User: The target is a transcriptional regulator from Companilactobacillus.

Target sequence: MFSYGKDTIAVAPGATIYEQIVDRKITISDFSQKIGMNKKDTEQLFTGKIEITPEIANKLTKILGIPTTFWLNMEAQYRDDLKQIKLEQKDSGCNFSKIEN

Starting nanobody, numbered sequentially along the chain: QVQLQESGGGLVQAGGSLRLSCAASGNTAYILVTGWYRQAPGKERELVASILVFGSTDYADSVKGRFTISRDNAKNTVYLQMNSLKPEDTAVYYCAAAKGYVYSSSGNGAARYSYWGQGTQVTVSS

Predicted starting complex, target first:
């Protein structure tokens, strides 16, 4: 299980969100309106810079038909993976922005 | 699956320009981010520029103001316009793409990308 010498990867839940809207032929513009976000906030949602709160997860369920618990569990895993990356980056010299404590 | 094919490399004099193309085929609608990397002999691969499906761009400091990344959605092609080329820009240039925005503990961010082209050589003579 422990991957010696292998880097940890955190994939933003936005990957699944984007896949789902493409599958349903929902444009980014239509999605932004449905989720109640401007263009900048929508980009930040897809890049994992905005947390999927219970409110956002509920909106995703209404738009995409996937249960709220699925989104919240995916967000939790993403945040755990970011925490692990931060631990691996305790040495300076990483190209990522420092993760907030 | 996504396949990426670079083109447009070649030999050019310092101060010249080249335009690299990265044509994507396959399940291209799912690409969220495309980036250009380069690797000079004996050096580590480094990020040059990236573009999100939203149009937002990012550039390495060493190329800012000289290189421009752009996207033609109708052709499923991402371009890197390289102006004011310097001998230090000599490298193999790689196109890379990902379906998601990925963070990694690796220093150059290459682990972020799932799909890679074969590379195209750019040689800038003094």
């Amino acid at each position: 299980m422990f991957s010696y010498g292998k880097d940890t990867i955190a994939v933003a839940p936005g990957a699944t969100i984007y896949e789902q809207i493409v599958d349903r032929k929902i444009t980014i513009s239509d999605f932004s309106q449905k989720i109640g976000m401007n263009k900048k906030d929508t980009e930040q949602l897809f890049t994992g810079k905005i947390e999927i709160t219970p409110e956002i997860a509920n909106k995703l369920t209404k738009i995409l038909g996937i249960p709220t618990t699925f989104w919240l569990n995916m967000e939790a895993q993403y945040r755990d993976d970011l925490k692990q990356i931060k631990l691996e980056q305790k040495d300076s010299g990483c190209n990522f922005s420092k993760i907030e404590n | 699956q996504v396949q990426l094919q670079e083109s447009g490399g070649g030999l050019v004099q310092a101060g010249g320009s080249l335009r690299l193309s990265c044509a994507a085929s396959g399940n291209t609608a799912y690409i969220l981010v495309t980036g250009w990397y380069r690797q000079a002999p004996g050096k580590e691969r480094e990020l040059v520029a990236s573009i999100l499906v939203f149009g937002s761009t990012d550039y390495a400091d060493s190329v800012k103001g000289r290189f421009t990344i752009s996207r033609d959605n109708a052709k499923n092609t991402v371009y890197l316009q390289m102006n004011s080329l310097k001998p230090e820009d000599t490298a193999v240039y790689y196109c890379a793409a990902a379906k998601g925005y990925v963070y990694s503990s690796s220093g150059n961010g290459a682990a972020r990308y799932s799909y890679w082209g074969q590379g195209t050589q750019v040689t800038v003579s003094s």

All structures and binding changes here are computational predictions, not observations.

True or false: compared with the starting nanobody, our first parent, L32G changes binding very little.

Reply: False; predicted binding deteriorates sharply. Leu32, in the binder's CDR1, rests against the target's Tyr18, and with glycine there the complex cannot be modelled reliably. Removing the side chain probably costs hydrophobic contact with that ring. The parent stays.

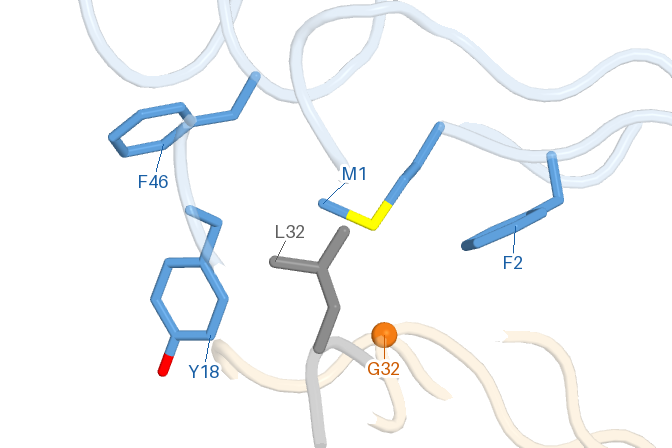
L32G near target Tyr18 and Phe46, with the old side chain gray, the new one orange and target residues blue. Each close-up shows one of several predicted models, with close polar atoms joined by dashes; the text counts only contacts that most of the models share.

User: Does G107P compromise recognition of the target?

Reply: No, predicted recognition is essentially unaffected. Gly107 in CDR3 has no stable partner. Proline reaches the target's Phe96, but the binder's Ser105 stops leaning on target Glu88. The two changes may cancel, and the mutation is not kept.

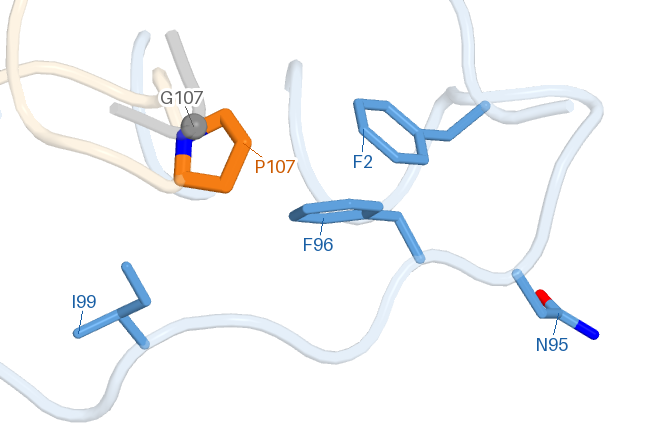
G107P with target Asn95, Phe96 and Ile99.

User: Which direction does binding move with S56H?

Reply: Steeply downward, in the prediction. Ser56 in CDR2 hydrogen-bonds to the target's Glu43, while the histidine candidate has no dependable placement. A ring may be too bulky where a small hydroxyl fits, so serine stays.

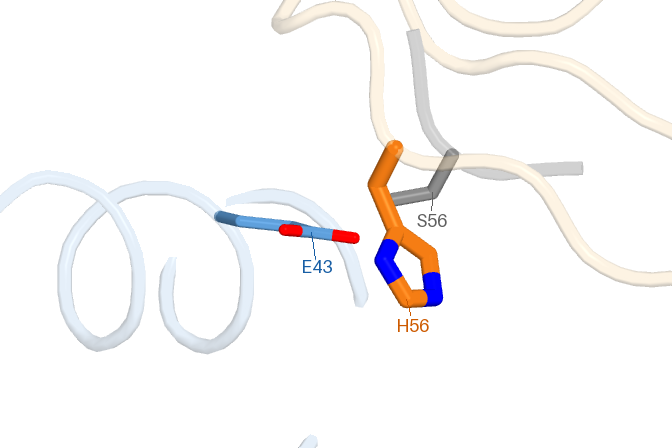
S56H beside target Glu43.

User: True or false: compared with the parent, S105K changes binding very little.

Reply: False; modelled binding deteriorates. Ser105 in CDR3 lies against target Asp7 and Glu88, hydrogen-bonding to Glu88 and the backbone of Thr8. Lysine gains a salt bridge to Asp7 and a bond from its backbone to target Gln89, but loses serine's hydrogen bonds. That appears to be a poor trade, and it is dropped.

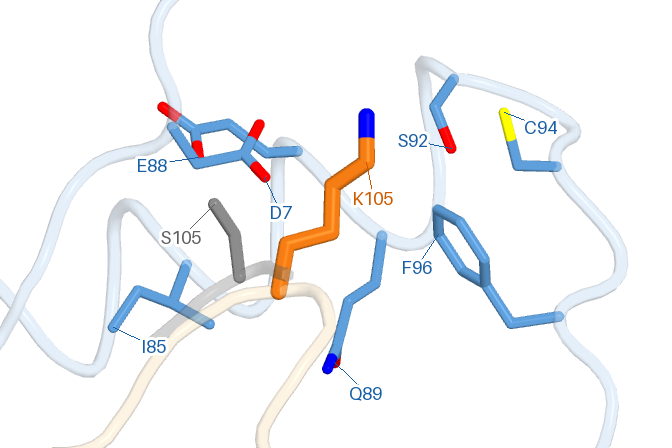
S105K among target Asp7, Glu88 and Gln89.

User: Does S105K+G107E compromise recognition?

Reply: Yes, predicted recognition is badly compromised, and the parent stands. The serine that bonds to target Thr8 and Glu88 is gone, and no trustworthy complex emerges. Since lysine alone does less harm, glutamate seems to add damage, perhaps through its charge or the loss of glycine's flexibility.

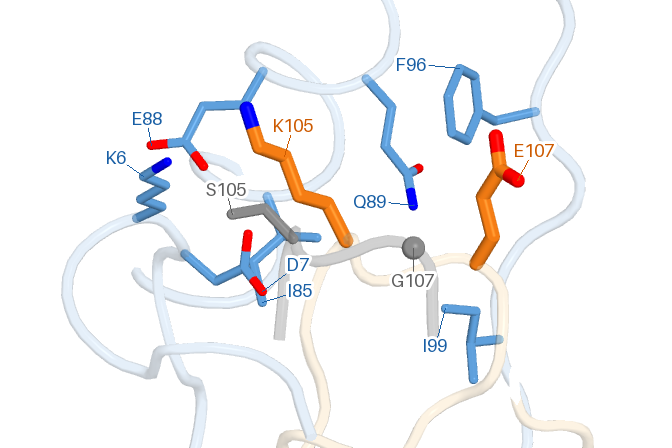
S105K+G107E with target Lys6, Asp7, Glu88 and Phe96.

User: Which direction does binding move with Y101N?

Reply: Far downward, as computed. Tyr101 in CDR3 pairs its backbone with that of target Ala12 and sits against Thr47. The asparagine candidate cannot be placed with confidence, suggesting that the large ring helps seat this stretch of loop. Tyrosine remains.

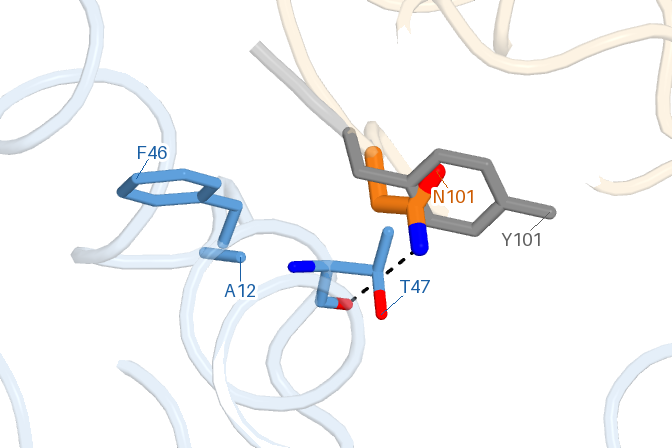
Y101N near target Ala12, Phe46 and Thr47.

User: True or false: Y103F changes the parent's binding very little.

Reply: False; binding is predicted to deteriorate. Tyr103 in CDR3 pairs with the backbone of target Ala10, touches Tyr78 and Leu82, and hydrogen-bonds to the backbone of Thr47. Phenylalanine lacks only the hydroxyl, yet its binding mode is uncertain, so the bond to Thr47 probably matters. The parent is kept.

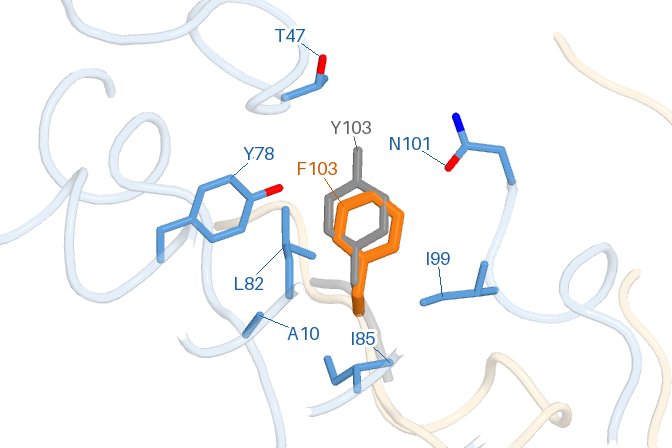
Y103F with target Ala10, Thr47, Tyr78 and Leu82.

User: Does S56L compromise recognition?

Reply: Yes, severely, according to the prediction. Leucine's side chain cannot replace serine's hydrogen bond to target Glu43, and no convincing arrangement is found. Like histidine, it is discarded, and both suggest that this spot needs something small and polar.

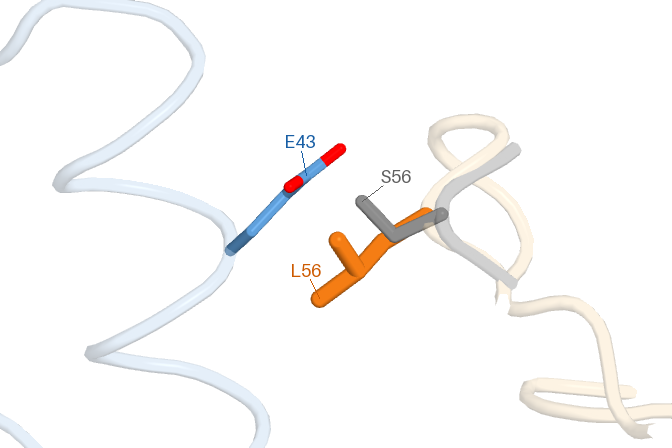
S56L beside target Glu43.

User: Which direction does binding move with I31V+Y101S?

Reply: Downward, as modelled, so neither is kept. Binder residue 31 only grazes target Tyr18 either way, and Ser101 preserves the contacts with target Ala12 and Thr47. Elsewhere the binder gains contact with target Ile99 and a salt bridge from its Lys99 to Glu19, but its Val53 leaves target Ile28 and its Ser105 loses a bond to Thr8. Neither mutation can be blamed alone.

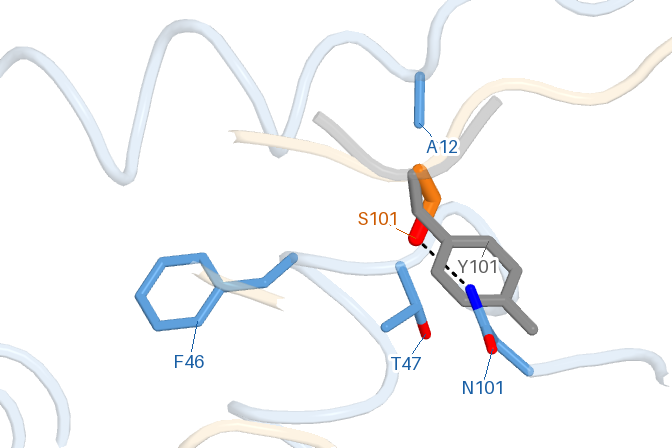
Y101S, from I31V+Y101S, near target Ala12, Phe46 and Thr47.

User: True or false: Y101S+G107L changes binding very little.

Reply: False; computed binding deteriorates greatly. The pair removes the ring beside target Thr47 and adds bulk at a previously uninvolved glycine. With no reliable structure, the cause is unclear, though every candidate lacking Tyr101 so far fares worse. The parent stays.

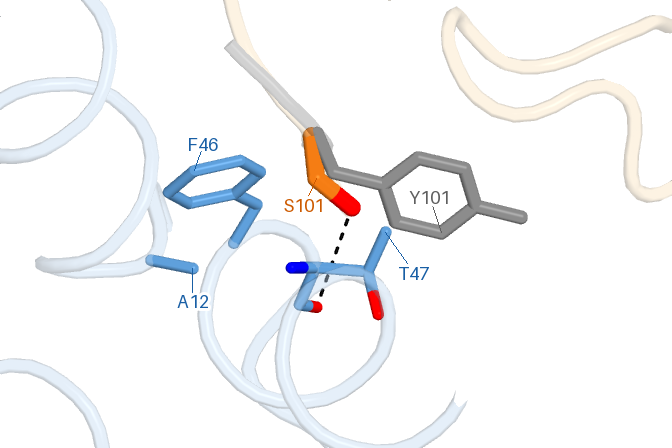
Y101S, from Y101S+G107L, with target Ala12, Phe46 and Thr47.

User: Does L32N compromise recognition?

Reply: Yes, predicted recognition is compromised, and leucine stays. Asparagine is similar in size but polar, which probably suits the ring of target Tyr18 less well. Its own contacts are unknown because the modelled complex is too uncertain.

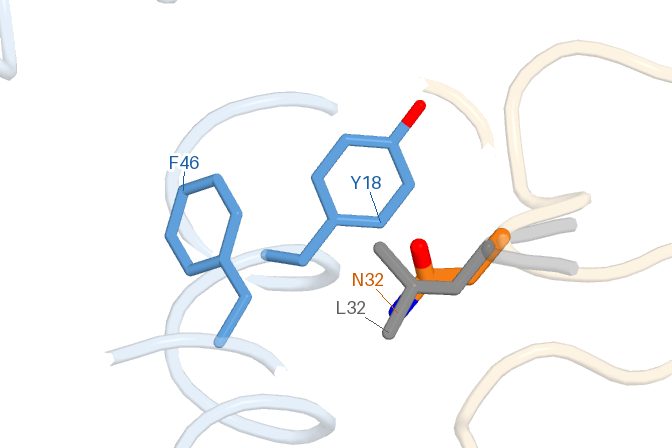
L32N near target Tyr18 and Phe46.

User: Which direction does binding move with G55D+S56T?

Reply: Upward, in the prediction, and this candidate becomes the parent. In CDR2, Thr56 keeps the hydrogen bond to target Glu43, and Asp55 adds one to the same residue through its backbone, where glycine had no lasting contact. Threonine retains the small hydroxyl-bearing side chain that histidine and leucine lack. The pair may steady the turn, but the credit cannot be divided.

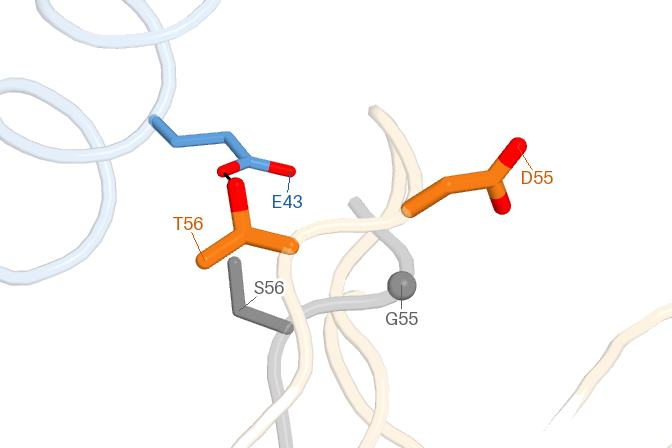
G55D+S56T beside target Glu43.

User: True or false: compared with this new parent, Y103E changes binding very little.

Reply: False; expected binding deteriorates. Glutamate keeps the contacts with target Ala10 and Leu82 and forms a salt bridge with Lys98, but gives up Tyr78 and the bond to Thr47. Other binder residues lose contacts too, including Ile31's backbone bond to target Tyr18. The charge pair apparently cannot make up for tyrosine, which stays.

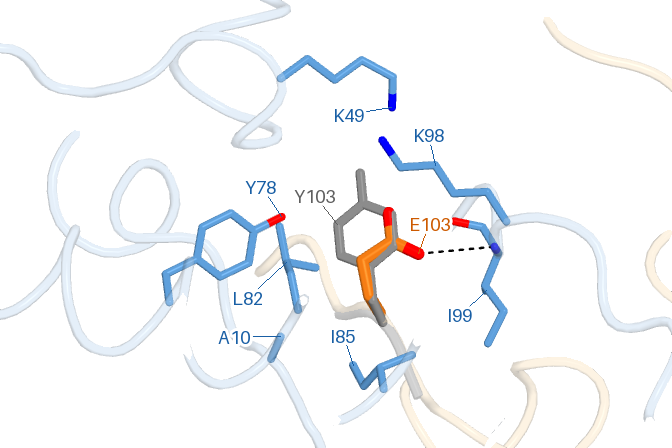
Y103E among target Ala10, Tyr78, Leu82 and Lys98.

User: Does Y30R compromise recognition?

Reply: Yes, modelled recognition suffers heavily. Tyr30 in CDR1 lies along target Glu19, Val22 and Asp23, hydrogen-bonding to Asp23. Although arginine complements those acids in charge, the candidate has no well-defined position on the target and is dropped. The ring's shape may count for more.

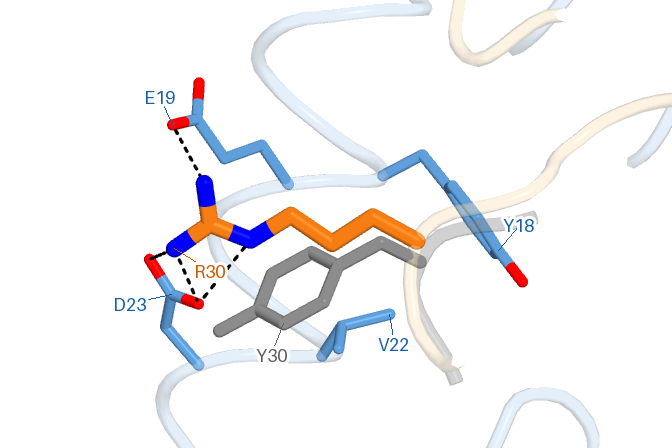
Y30R with target Glu19, Val22 and Asp23.

User: Which direction does binding move with V53Y?

Reply: Sharply downward, as predicted. Val53 in CDR2 nestles among target Tyr18, Ile28 and Phe46. Tyrosine yields no credible complex, probably because it is too large for that hydrophobic space. Valine remains.

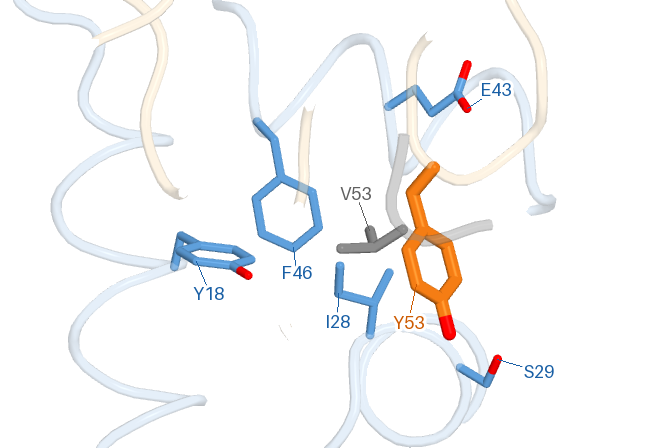
V53Y among target Tyr18, Ile28 and Phe46.

User: True or false: L32F changes binding very little.

Reply: False; predicted binding improves greatly. The parent's Leu32 touches target Tyr18 and Phe46, and phenylalanine keeps both while reaching Thr47. The binder shifts: its Phe54 replaces Val53 against target Phe46 and leaves Ser29, and its Ile31 loses the bond to Tyr18. Given the results with glycine and asparagine, this aromatic patch seems to reward a large hydrophobic side chain. L32F joins G55D+S56T in the parent.

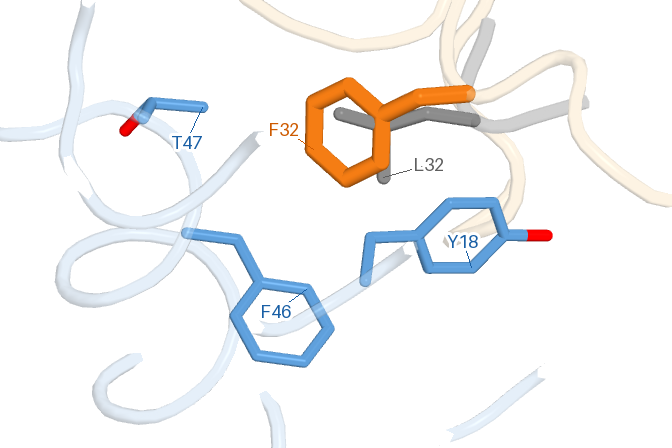
L32F with target Tyr18, Phe46 and Thr47.

User: Does A111N compromise recognition?

Reply: No, computed recognition improves. Ala111 in CDR3 makes no consistent contact, whereas asparagine reaches Ile9 on a target strand. The binder shifts again, bringing its Ser105 against target Ile85. The longer side chain plausibly extends the interface, and it is carried forward.

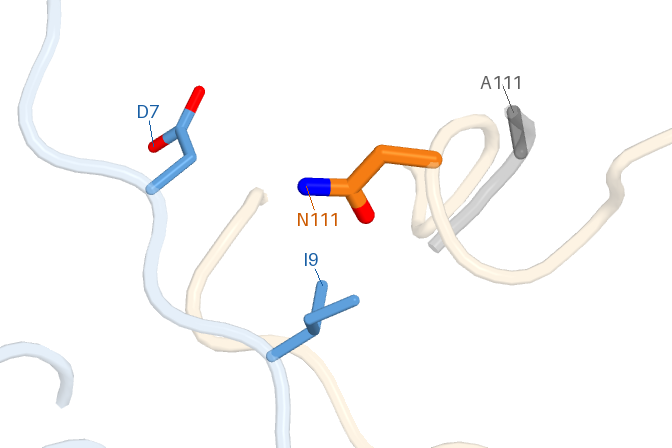
A111N near target Asp7 and Ile9.

User: Which direction does binding move with G100L?

Reply: A long way downward, in the prediction. Gly100 in CDR3 only brushes target Ala15. Leucine makes fuller contact there, but the binder's Val102 loses target Ile9 and its Ser106 loses Asp7. The added bulk may push the loop out of place, so glycine stays.

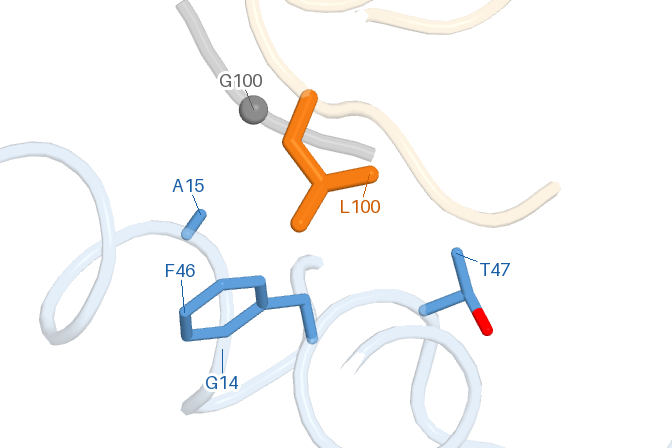
G100L near target Gly14, Ala15, Phe46 and Thr47.

User: True or false: Y30R+N111G changes binding very little.

Reply: False; modelled binding deteriorates severely, and neither is kept. Arg30 forms salt bridges with target Glu19 and Asp23 in place of tyrosine's bond to Asp23, while Gly111 gives up target Ile9. The binder also loses Ala29's backbone bond to target Tyr18 and Ser106's contact with Asp7. Y30R alone is very damaging in an earlier parent, so it probably contributes, but the share of N111G is unknown.

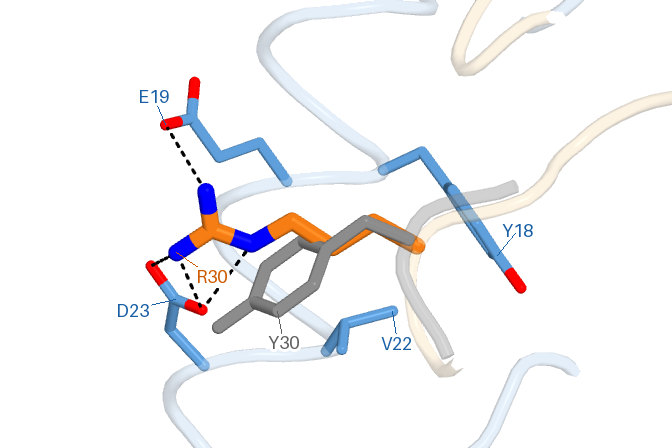
Y30R, from Y30R+N111G, with target Tyr18, Glu19, Val22 and Asp23.

User: Which design is best overall?

Reply: The one carrying L32F+G55D+S56T+A111N. It is predicted to bind far better than the starting nanobody, and its interface is modelled with confidence.

Final sequence: QVQLQESGGGLVQAGGSLRLSCAASGNTAYIFVTGWYRQAPGKERELVASILVFDTTDYADSVKGRFTISRDNAKNTVYLQMNSLKPEDTAVYYCAAAKGYVYSSSGNGANRYSYWGQGTQVTVSS

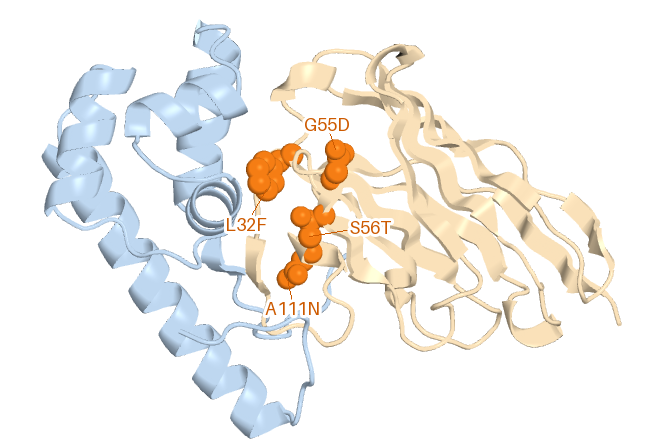
The whole final complex, with the target pale blue, the binder pale orange and the side chains that differ from the start as orange spheres.

User: What does this target want from a binder?

Reply: The predictions favor hydrophobic side chains of fitting size over the target's Tyr18, Ile28 and Phe46: an aromatic ring at binder position 32, a compact valine at 53 and Phe54 alongside. They also favor tyrosine at 30 against target Glu19, Val22 and Asp23, and a small hydroxyl-bearing residue at 56 for target Glu43, with threonine doing well in the company of Asp55.

In CDR3, they favor backbone pairing from Tyr101, Tyr103 and Ser105 to target Ala12, Ala10 and Thr8. Those side chains appear to matter too: the ring at 101 beside target Thr47, the hydroxyl at 103 for Thr47's backbone, and serine at 105 for target Thr8 and Glu88. The binder's Val102 and Asn111 cover target Ile9.

The predictions argue against small or polar replacements at 32 and 101, bulk at 53, 56 and 100, and charged replacements at 30, 103 and 105, where modelled binding falls even when new salt bridges form.